Designing a nanobody against the bacterial ribonuclease P protein

The starting design is a nanobody modelled against the protein component of bacterial ribonuclease P, with CDR2, CDR3 and part of its framework facing the target.

Target sequence: MAAQARGRRLSTPHFGLTLAPRPVGSPRLGLVVSRRLGKAVRRNRVKRLLREYFRRHRALLPPADIIIVARKGAAALSYGEVQAELNRLLLPRARSGEGEKT

Starting nanobody: QVQLVESGGGLVQAGGSLRLSCAASGSISSENNRGWYRQAPGKERELVAAITSDGTTHYADSVKGRFTISRDNAKNTVYLQMNSLKPEDTAVYYCNFFRWAFSESGIYYKNYWGKGTPVTVSS

This is the structural model for those sequences.
């Protein structure tokens, strides 16, 4: 197997992601930010950060419906922290042994 | 077998410039996205810049305006022009070619990584 597999459900400390393949078309974003995360201002900030991440990275994201559920503590994150967590799941990572074959 | 070979790294003074190149050996599709990541000691590897198969570019905030990514499909190459270098740009730089693919079990990506080229920026 020369590829890194992505499951349909992925998580970071502050986000849960569900991916549903879209064989044709660009990626699409859905957001779930529950009232448990705080006041509307804080929830709206989380939504803005996630939408900004998606806008900036859309061309690199998998061709899927991407549902992101904000988890406990997400409202305290900076954009850079959001980006770091989501990049670990949605962008390529190095794997041991791949690309080192001769 | 596809191998990616980076070149152009080295030691440079702050304010200077370097141009990184990465060439793929073997047969590889022009449909791949191409990019550069970097990893400083004690830190995770981070995306620096990427260019899609259709030419759309993406840059990390820390390098916007200073770095420029480009690609040459005929030569299976990606380049990173790094200007106005700062000590915080010191890292090992890795090139990456990748694309998403589908399988019965979901989505995966096929990707290739270079072995890295060190860049040191001194003051």
């Amino acid at each position: 197997m020369a590829a890194q597999a992505r499951g349909r459900r992925l998580s970071t400390p502050h986000f849960g992601l569900t991916l549903a393949p879209r064989p044709v078309g660009s990626p699409r974003l859905g957001l779930v930010v529950s009232r448990r995360l705080g006041k509307a201002v804080r929830r709206n900030r989380v939504k803005r950060l996630l939408r900004e991440y998606f806008r900036r990275h859309r061309a690199l994201l998998p061709p899927a419906d991407i549902i992101i559920v904000a988890r406990k503590g997400a409202a305290a994150l900076s954009y850079g922290e959001v980006q770091a967590e989501l990049n670990r799941l949605l962008l390529p990572r190095a794997r041991s042994g791949e690309g080192e074959k001769t | 077998q596809v191998q990616l070979v980076e070149s152009g790294g080295g030691l440079v003074q702050a304010g200077g410039s370097l141009r990184l190149s990465c060439a793929a050996s073997g047969s590889i599709s022009s449909e791949n996205n191409r990019g550069w990541y970097r990893q400083a000691p004690g830190k995770e590897r981070e995306l620096v810049a990427a260019i899609t198969s259709d030419g759309t570019t993406h840059y990390a905030d820390s390098v916007k305006g200073r770095f420029t990514i480009s690609r040459d499909n005929a030569k299976n190459t990606v380049y990173l022009q790094m200007n106005s270098l700062k000590p915080e740009d010191t890292a090992v730089y890795y090139c990456n070619f990748f694309r998403w693919a589908f399988s019965e079990s979901g989505i995966y990506y096929k990707n290739y990584w270079g072995k890295g080229t060190p860049v040191t920026v001194s003051s």

Residues are numbered sequentially along each chain, not by an antibody scheme. All structures and outcomes here come from a structural model and, though likely, have not been verified by experiment.

In CDR2, the binder's Ala50, Thr52, Thr56 and His58 meet a target helix bearing Arg56, His57, Ala59 and Leu60. In CDR3, Trp100, Phe102 and Ile107 cover a nonpolar target patch around Pro21, Pro62 and Pro63. The binder's Asn96, Phe98, Tyr109, Asn111 and Trp113 gather around the target's loop residue Pro92. Framework residues Glu44 and Asp61 form salt bridges with the target's Arg88 and Arg56, respectively.

Each trial edits the binder and is compared with the baseline, the best design up to that point.

1. What does Y108R, in CDR3, do to the design? Predicted affinity is about the same. Neither tyrosine nor arginine touches the target steadily here, which may be why such different chemistry is tolerated. The pose shifts and some contacts elsewhere drop out, including those of the binder's Leu47 and Tyr109 with the target's Leu91. The baseline stays.

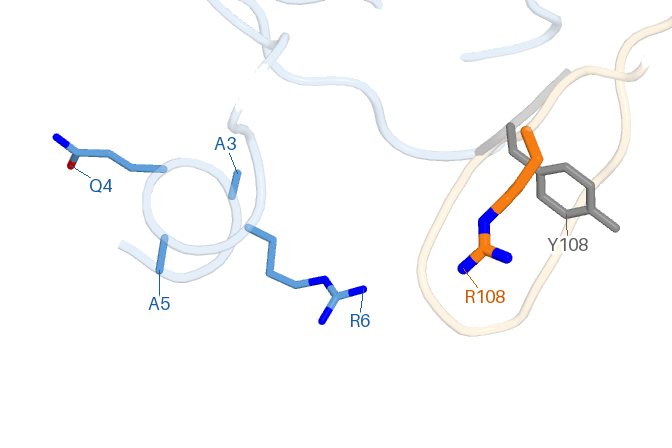
Y108R, with the old side chain in gray, the new one in orange and target residues Ala3, Gln4, Ala5 and Arg6 in blue. In every panel, a dashed line is a polar contact in that particular model; the text counts only contacts that most of the models share.

2. How does F98N, also in CDR3, fare? It brings a large predicted loss and is discarded. Phe98 lies against the target's Pro92, whereas with asparagine the model cannot place the binder reliably. Aromatic rings pair well with proline, and a small polar amide is probably a poor substitute.

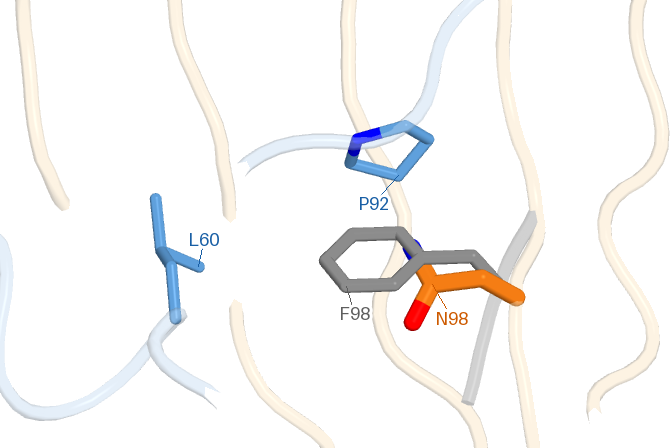
F98N beside target Leu60 and Pro92, with the variant laid onto the earlier design's pose.

3. Does the CDR3 edit K110M make a difference? The calculation is essentially indifferent, so Lys110 remains. The lysine has no lasting contact, while methionine reaches the target's Ala3 and the neighboring Tyr109 leaves the target's Leu91. A new nonpolar contact does not necessarily improve a design.

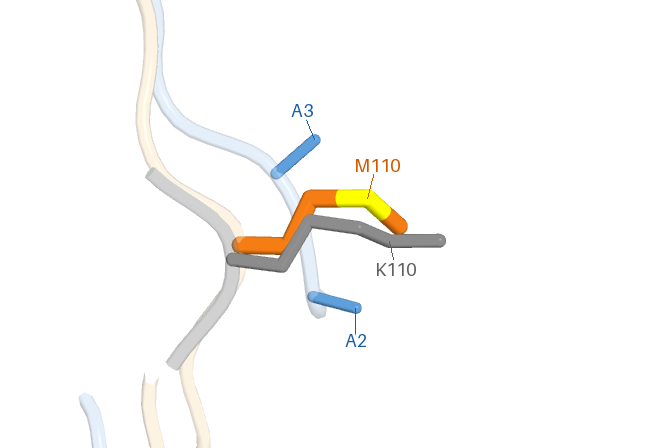
K110M near target Ala2 and Ala3.

4. What follows from Y109R, one position earlier? The design performs much as before in silico, and the edit is not kept. Like tyrosine, arginine rests on the target's Leu91 and Pro92, and it adds a hydrogen bond to the Leu91 backbone. Contacts lost elsewhere, including that of the binder's Trp100 with the target's Leu90, may offset the new bond.

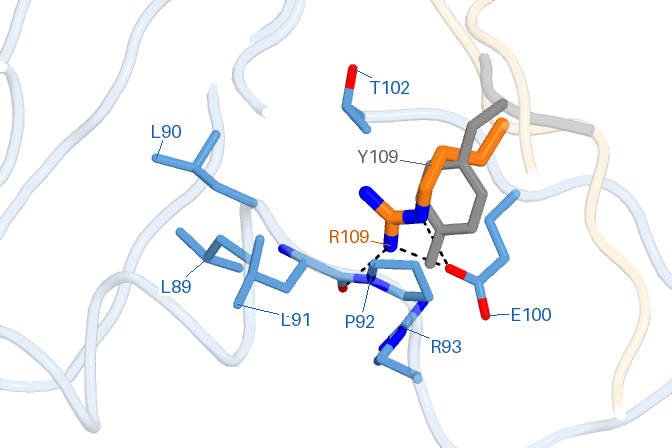
Y109R with the target stretch from Leu89 to Arg93.

5. How does the CDR3 edit F102L compare? There is no clear predicted change, and the baseline holds. Leucine covers the same target residues as phenylalanine: Pro21, Pro23 and Pro63. This suggests that nonpolar bulk can serve these prolines without an aromatic ring.

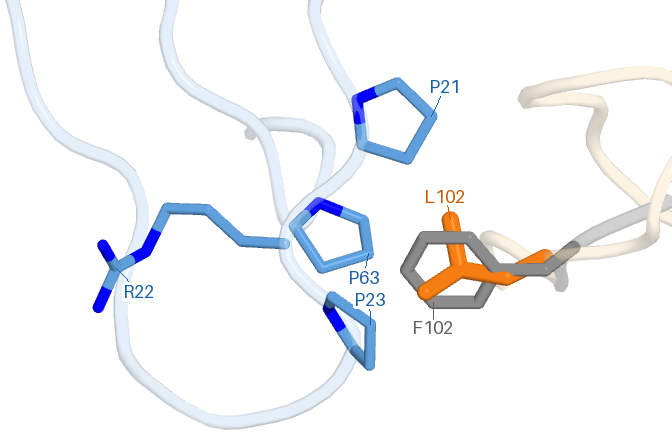
F102L among target Pro21, Arg22, Pro23 and Pro63.

6. What is the effect of N96D, at the base of CDR3? It is disfavored by the calculation and dropped. Asn96 sits against the target's Pro92, which aspartate only grazes. The two side chains are similar in size, so the likely cost is a negative charge beside a nonpolar ring that cannot compensate it.

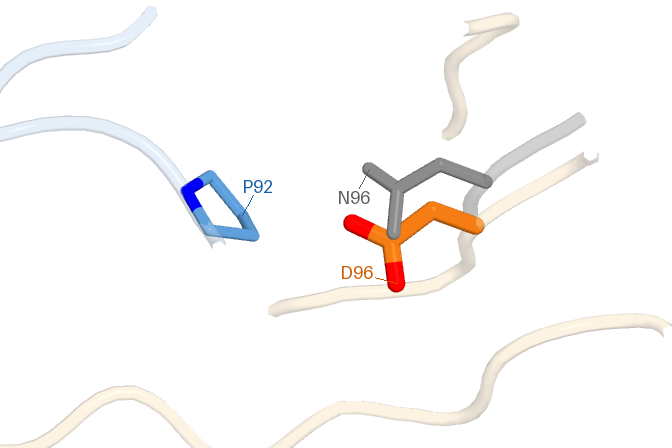
N96D next to target Pro92.

7. What happens with Y109V in CDR3? This is a predicted gain, and the design becomes the baseline. Tyrosine touches the target's Leu91 and Pro92, while valine touches only Pro92. Elsewhere, the binder's Gln1 leaves the target's Lys101, and Thr56 leaves the target's Ala59. These losses do not explain the gain, though a compact, branched side chain may fit better here than a long one.

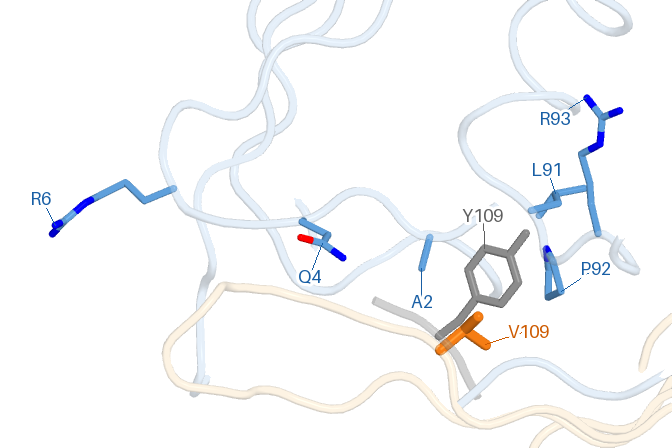
Y109V near target Leu91, Pro92 and Arg93.

8. Where does F102G take the design? Predicted affinity is lower, so Phe102 stays. In this baseline, its ring spans the target's Pro21, Arg22, Pro23 and Pro63, whereas glycine merely brushes Pro23 and Pro63. Some contacts appear elsewhere, but others vanish, including the salt bridge from the binder's Glu44 to the target's Arg88. Since leucine is tolerated, missing nonpolar bulk is a plausible cause, perhaps along with a more flexible loop.

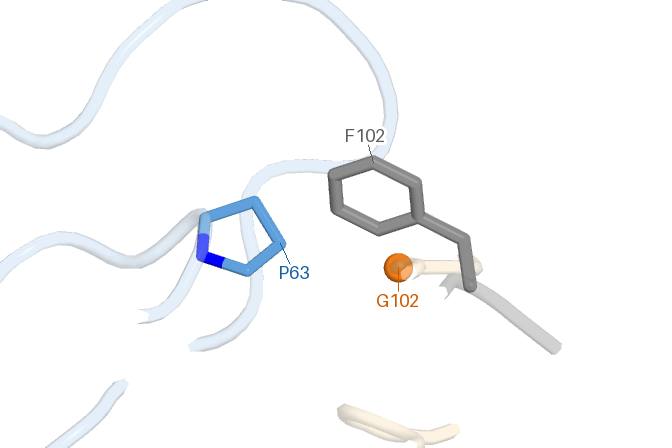
F102G near target Pro63, with the old binder laid onto the new pose.

9. How does the design respond to A50S in CDR2? It underperforms badly in silico, and the edit is rejected. The methyl group of Ala50 meets the target's Leu60, and with serine no dependable pose emerges. The added hydroxyl may be forced into a snug nonpolar spot where it has no hydrogen-bond partner.

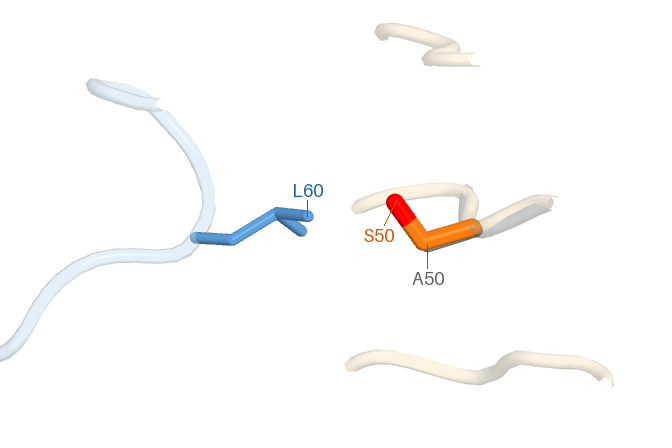
A50S beside target Leu60, with the variant laid onto the earlier design's pose.

10. What comes of N111Q in CDR3? The calculation favors it, and the baseline now carries Y109V/N111Q. By this point Asn111 makes only glancing contact with the target's Pro92. Glutamine, longer by a methylene, forms a hydrogen bond to the backbone of the target's Arg93. The binder's framework Tyr37 also gains one to the Pro92 backbone, while Val109 loosens from that proline. The extra reach seems to give a better polar grip on this loop.

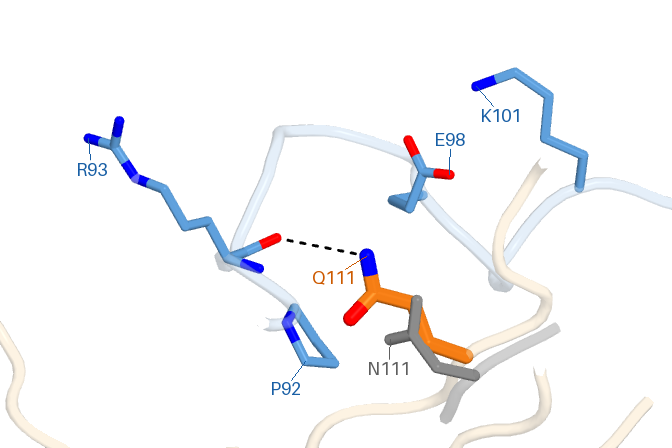
N111Q with target Pro92, Arg93, Glu98 and Lys101.

11. How does F98V turn out in CDR3? Predicted affinity is far lower, and Phe98 is retained. The ring's contact with the target's Pro92 gives way to a complex too uncertain to interpret. Valine is nonpolar yet fares poorly, as asparagine does, so the size or flat face of phenylalanine probably matters.

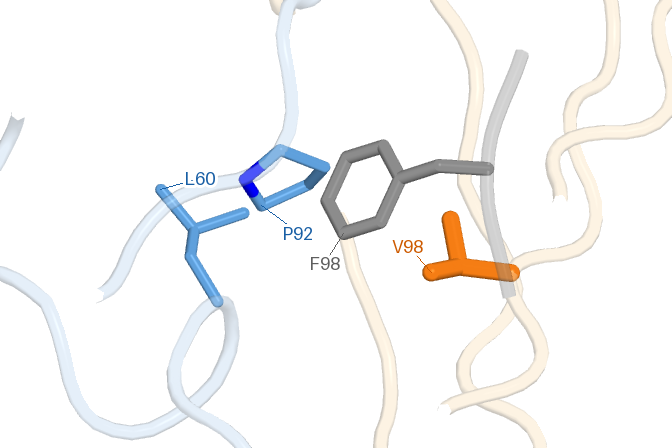
F98V near target Leu60 and Pro92.

12. What does F102W do at its CDR3 site? It comes out about level in silico and is not adopted. Tryptophan gives up phenylalanine's contacts with the target's Arg22 and Pro23, keeps Pro21, reaches Leu19, Ala20 and Ala64, and hydrogen-bonds to the Pro63 backbone. Meanwhile, the binder's Ile107 loses the target's Pro21 and Ala64, though other contacts form. The larger ring appears partly to take over surface that Ile107 already covers.

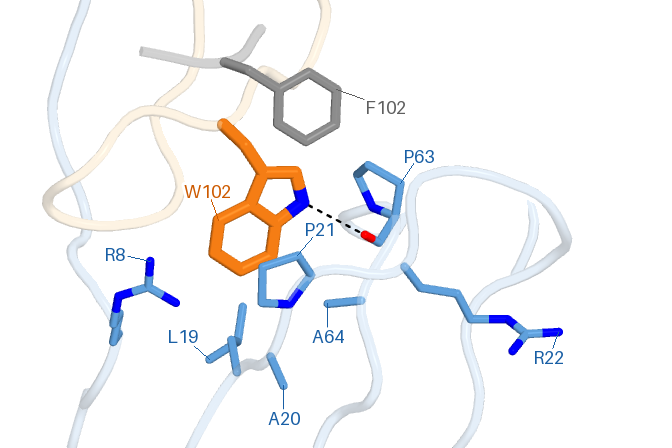
F102W with target Leu19 through Arg22, Pro63 and Ala64.

13. What is the result of Q111W in CDR3? The predicted loss is large, so the baseline stands. Gln111 hydrogen-bonds to the backbone of the target's Arg93, but the tryptophan variant has no trustworthy placement. A bulky, rigid ring may crowd the loop and be unable to reproduce that bond.

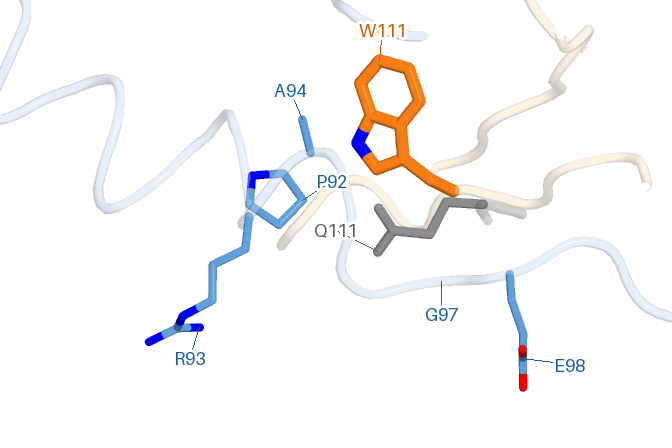
Q111W with target Pro92, Arg93, Ala94, Gly97 and Glu98.

14. How does V109A, nearby in CDR3, perform? It underperforms in silico, and valine is kept. Val109 only skims the target's Pro92 and Glu98, whereas alanine settles against Pro92 in a shifted pose. Closer contact does not account for the loss. With tyrosine, arginine and alanine all behind valine, this position may help by shaping CDR3 more than by touching the target.

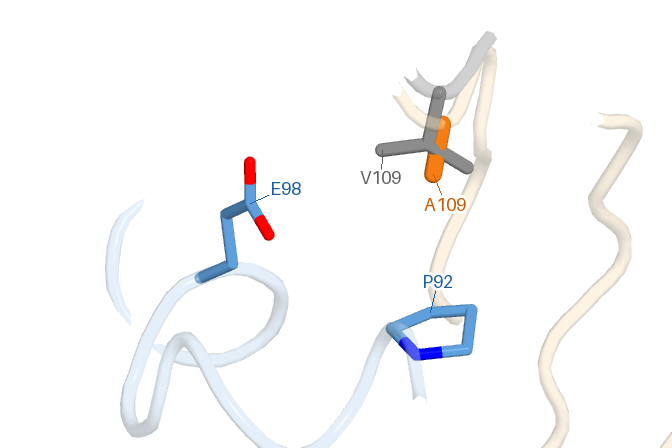
V109A beside target Pro92 and Glu98.

15. What follows from T52N in CDR2? The calculation strongly disfavors it, and it is set aside. Thr52 rests on the target's Ala59, which asparagine hardly reaches. The pose moves, and despite some new contacts, the binder loses Tyr37's hydrogen bond and its salt bridges to the target's Arg56 and Arg88. Threonine's branched shape and methyl group may help seat CDR2 on the helix.

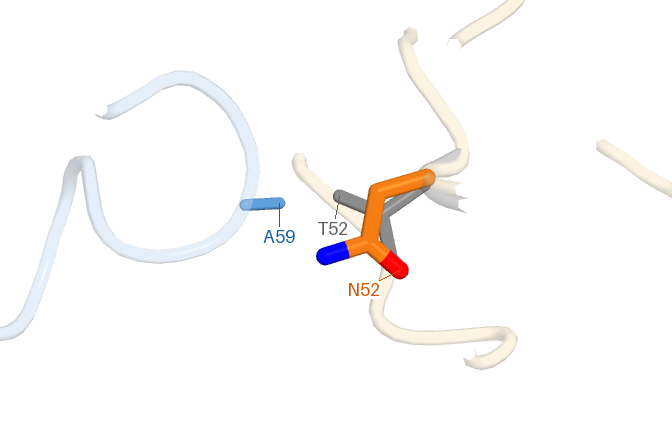
T52N near target Ala59, with the old binder laid onto the new pose.

16. How does Q111Y fare in CDR3? It is heavily disfavored by the calculation and is not carried forward. Glutamine bonds to the backbone of the target's Arg93, while tyrosine leaves the binder's position unresolved. Tyrosine can form hydrogen bonds too, so this result, with that for tryptophan, suggests a need for a slim, flexible side chain of the right length.

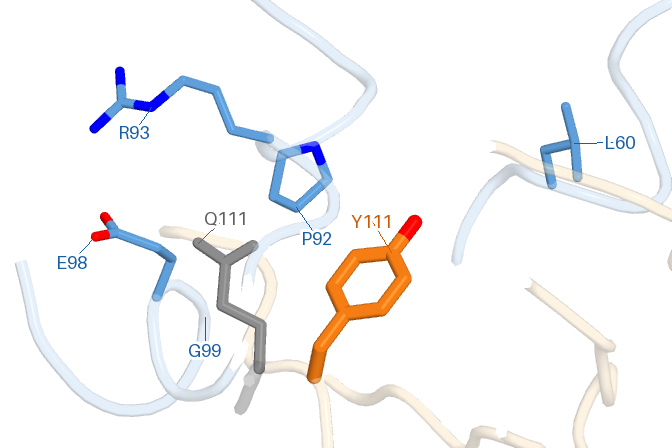
Q111Y with target Leu60, Pro92, Arg93, Glu98 and Gly99.

The best design overall carries Y109V/N111Q. It far outperforms the starting design in silico, and its interface is modelled with confidence.

Final nanobody: QVQLVESGGGLVQAGGSLRLSCAASGSISSENNRGWYRQAPGKERELVAAITSDGTTHYADSVKGRFTISRDNAKNTVYLQMNSLKPEDTAVYYCNFFRWAFSESGIYVKQYWGKGTPVTVSS

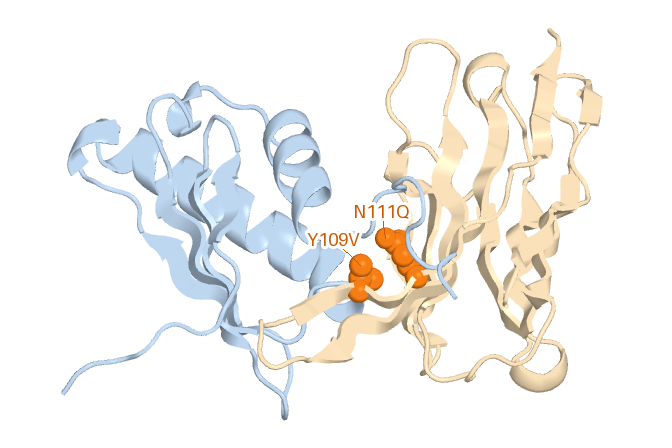
The final complex, with the target in pale blue, the binder in pale orange and the side chains that differ from the start as orange spheres.

At the target's Pro92 loop, the predictions favor phenylalanine at binder position 98, uncharged asparagine over aspartate at 96, and glutamine at 111 to reach the Arg93 backbone. They also favor compact, branched valine at 109, although it makes little direct contact. On the helix bearing the target's Ala59 and Leu60, they favor small, close-fitting alanine at binder position 50 and threonine at 52. Over the target's Pro21 and Pro63, binder position 102 appears to need nonpolar bulk, with phenylalanine, leucine and tryptophan all acceptable.

The binder's Tyr37, His58, Trp100, Ile107 and Trp113, and the salt bridges from Glu44 and Asp61, also carry the modelled interface, but no trial edits them. Positions 108 and 110 tolerate the edits tried. The predictions argue against a smaller side chain at 98, large aromatic rings at 111, negative charge at 96, serine at 50, asparagine at 52, glycine at 102 and alanine at 109.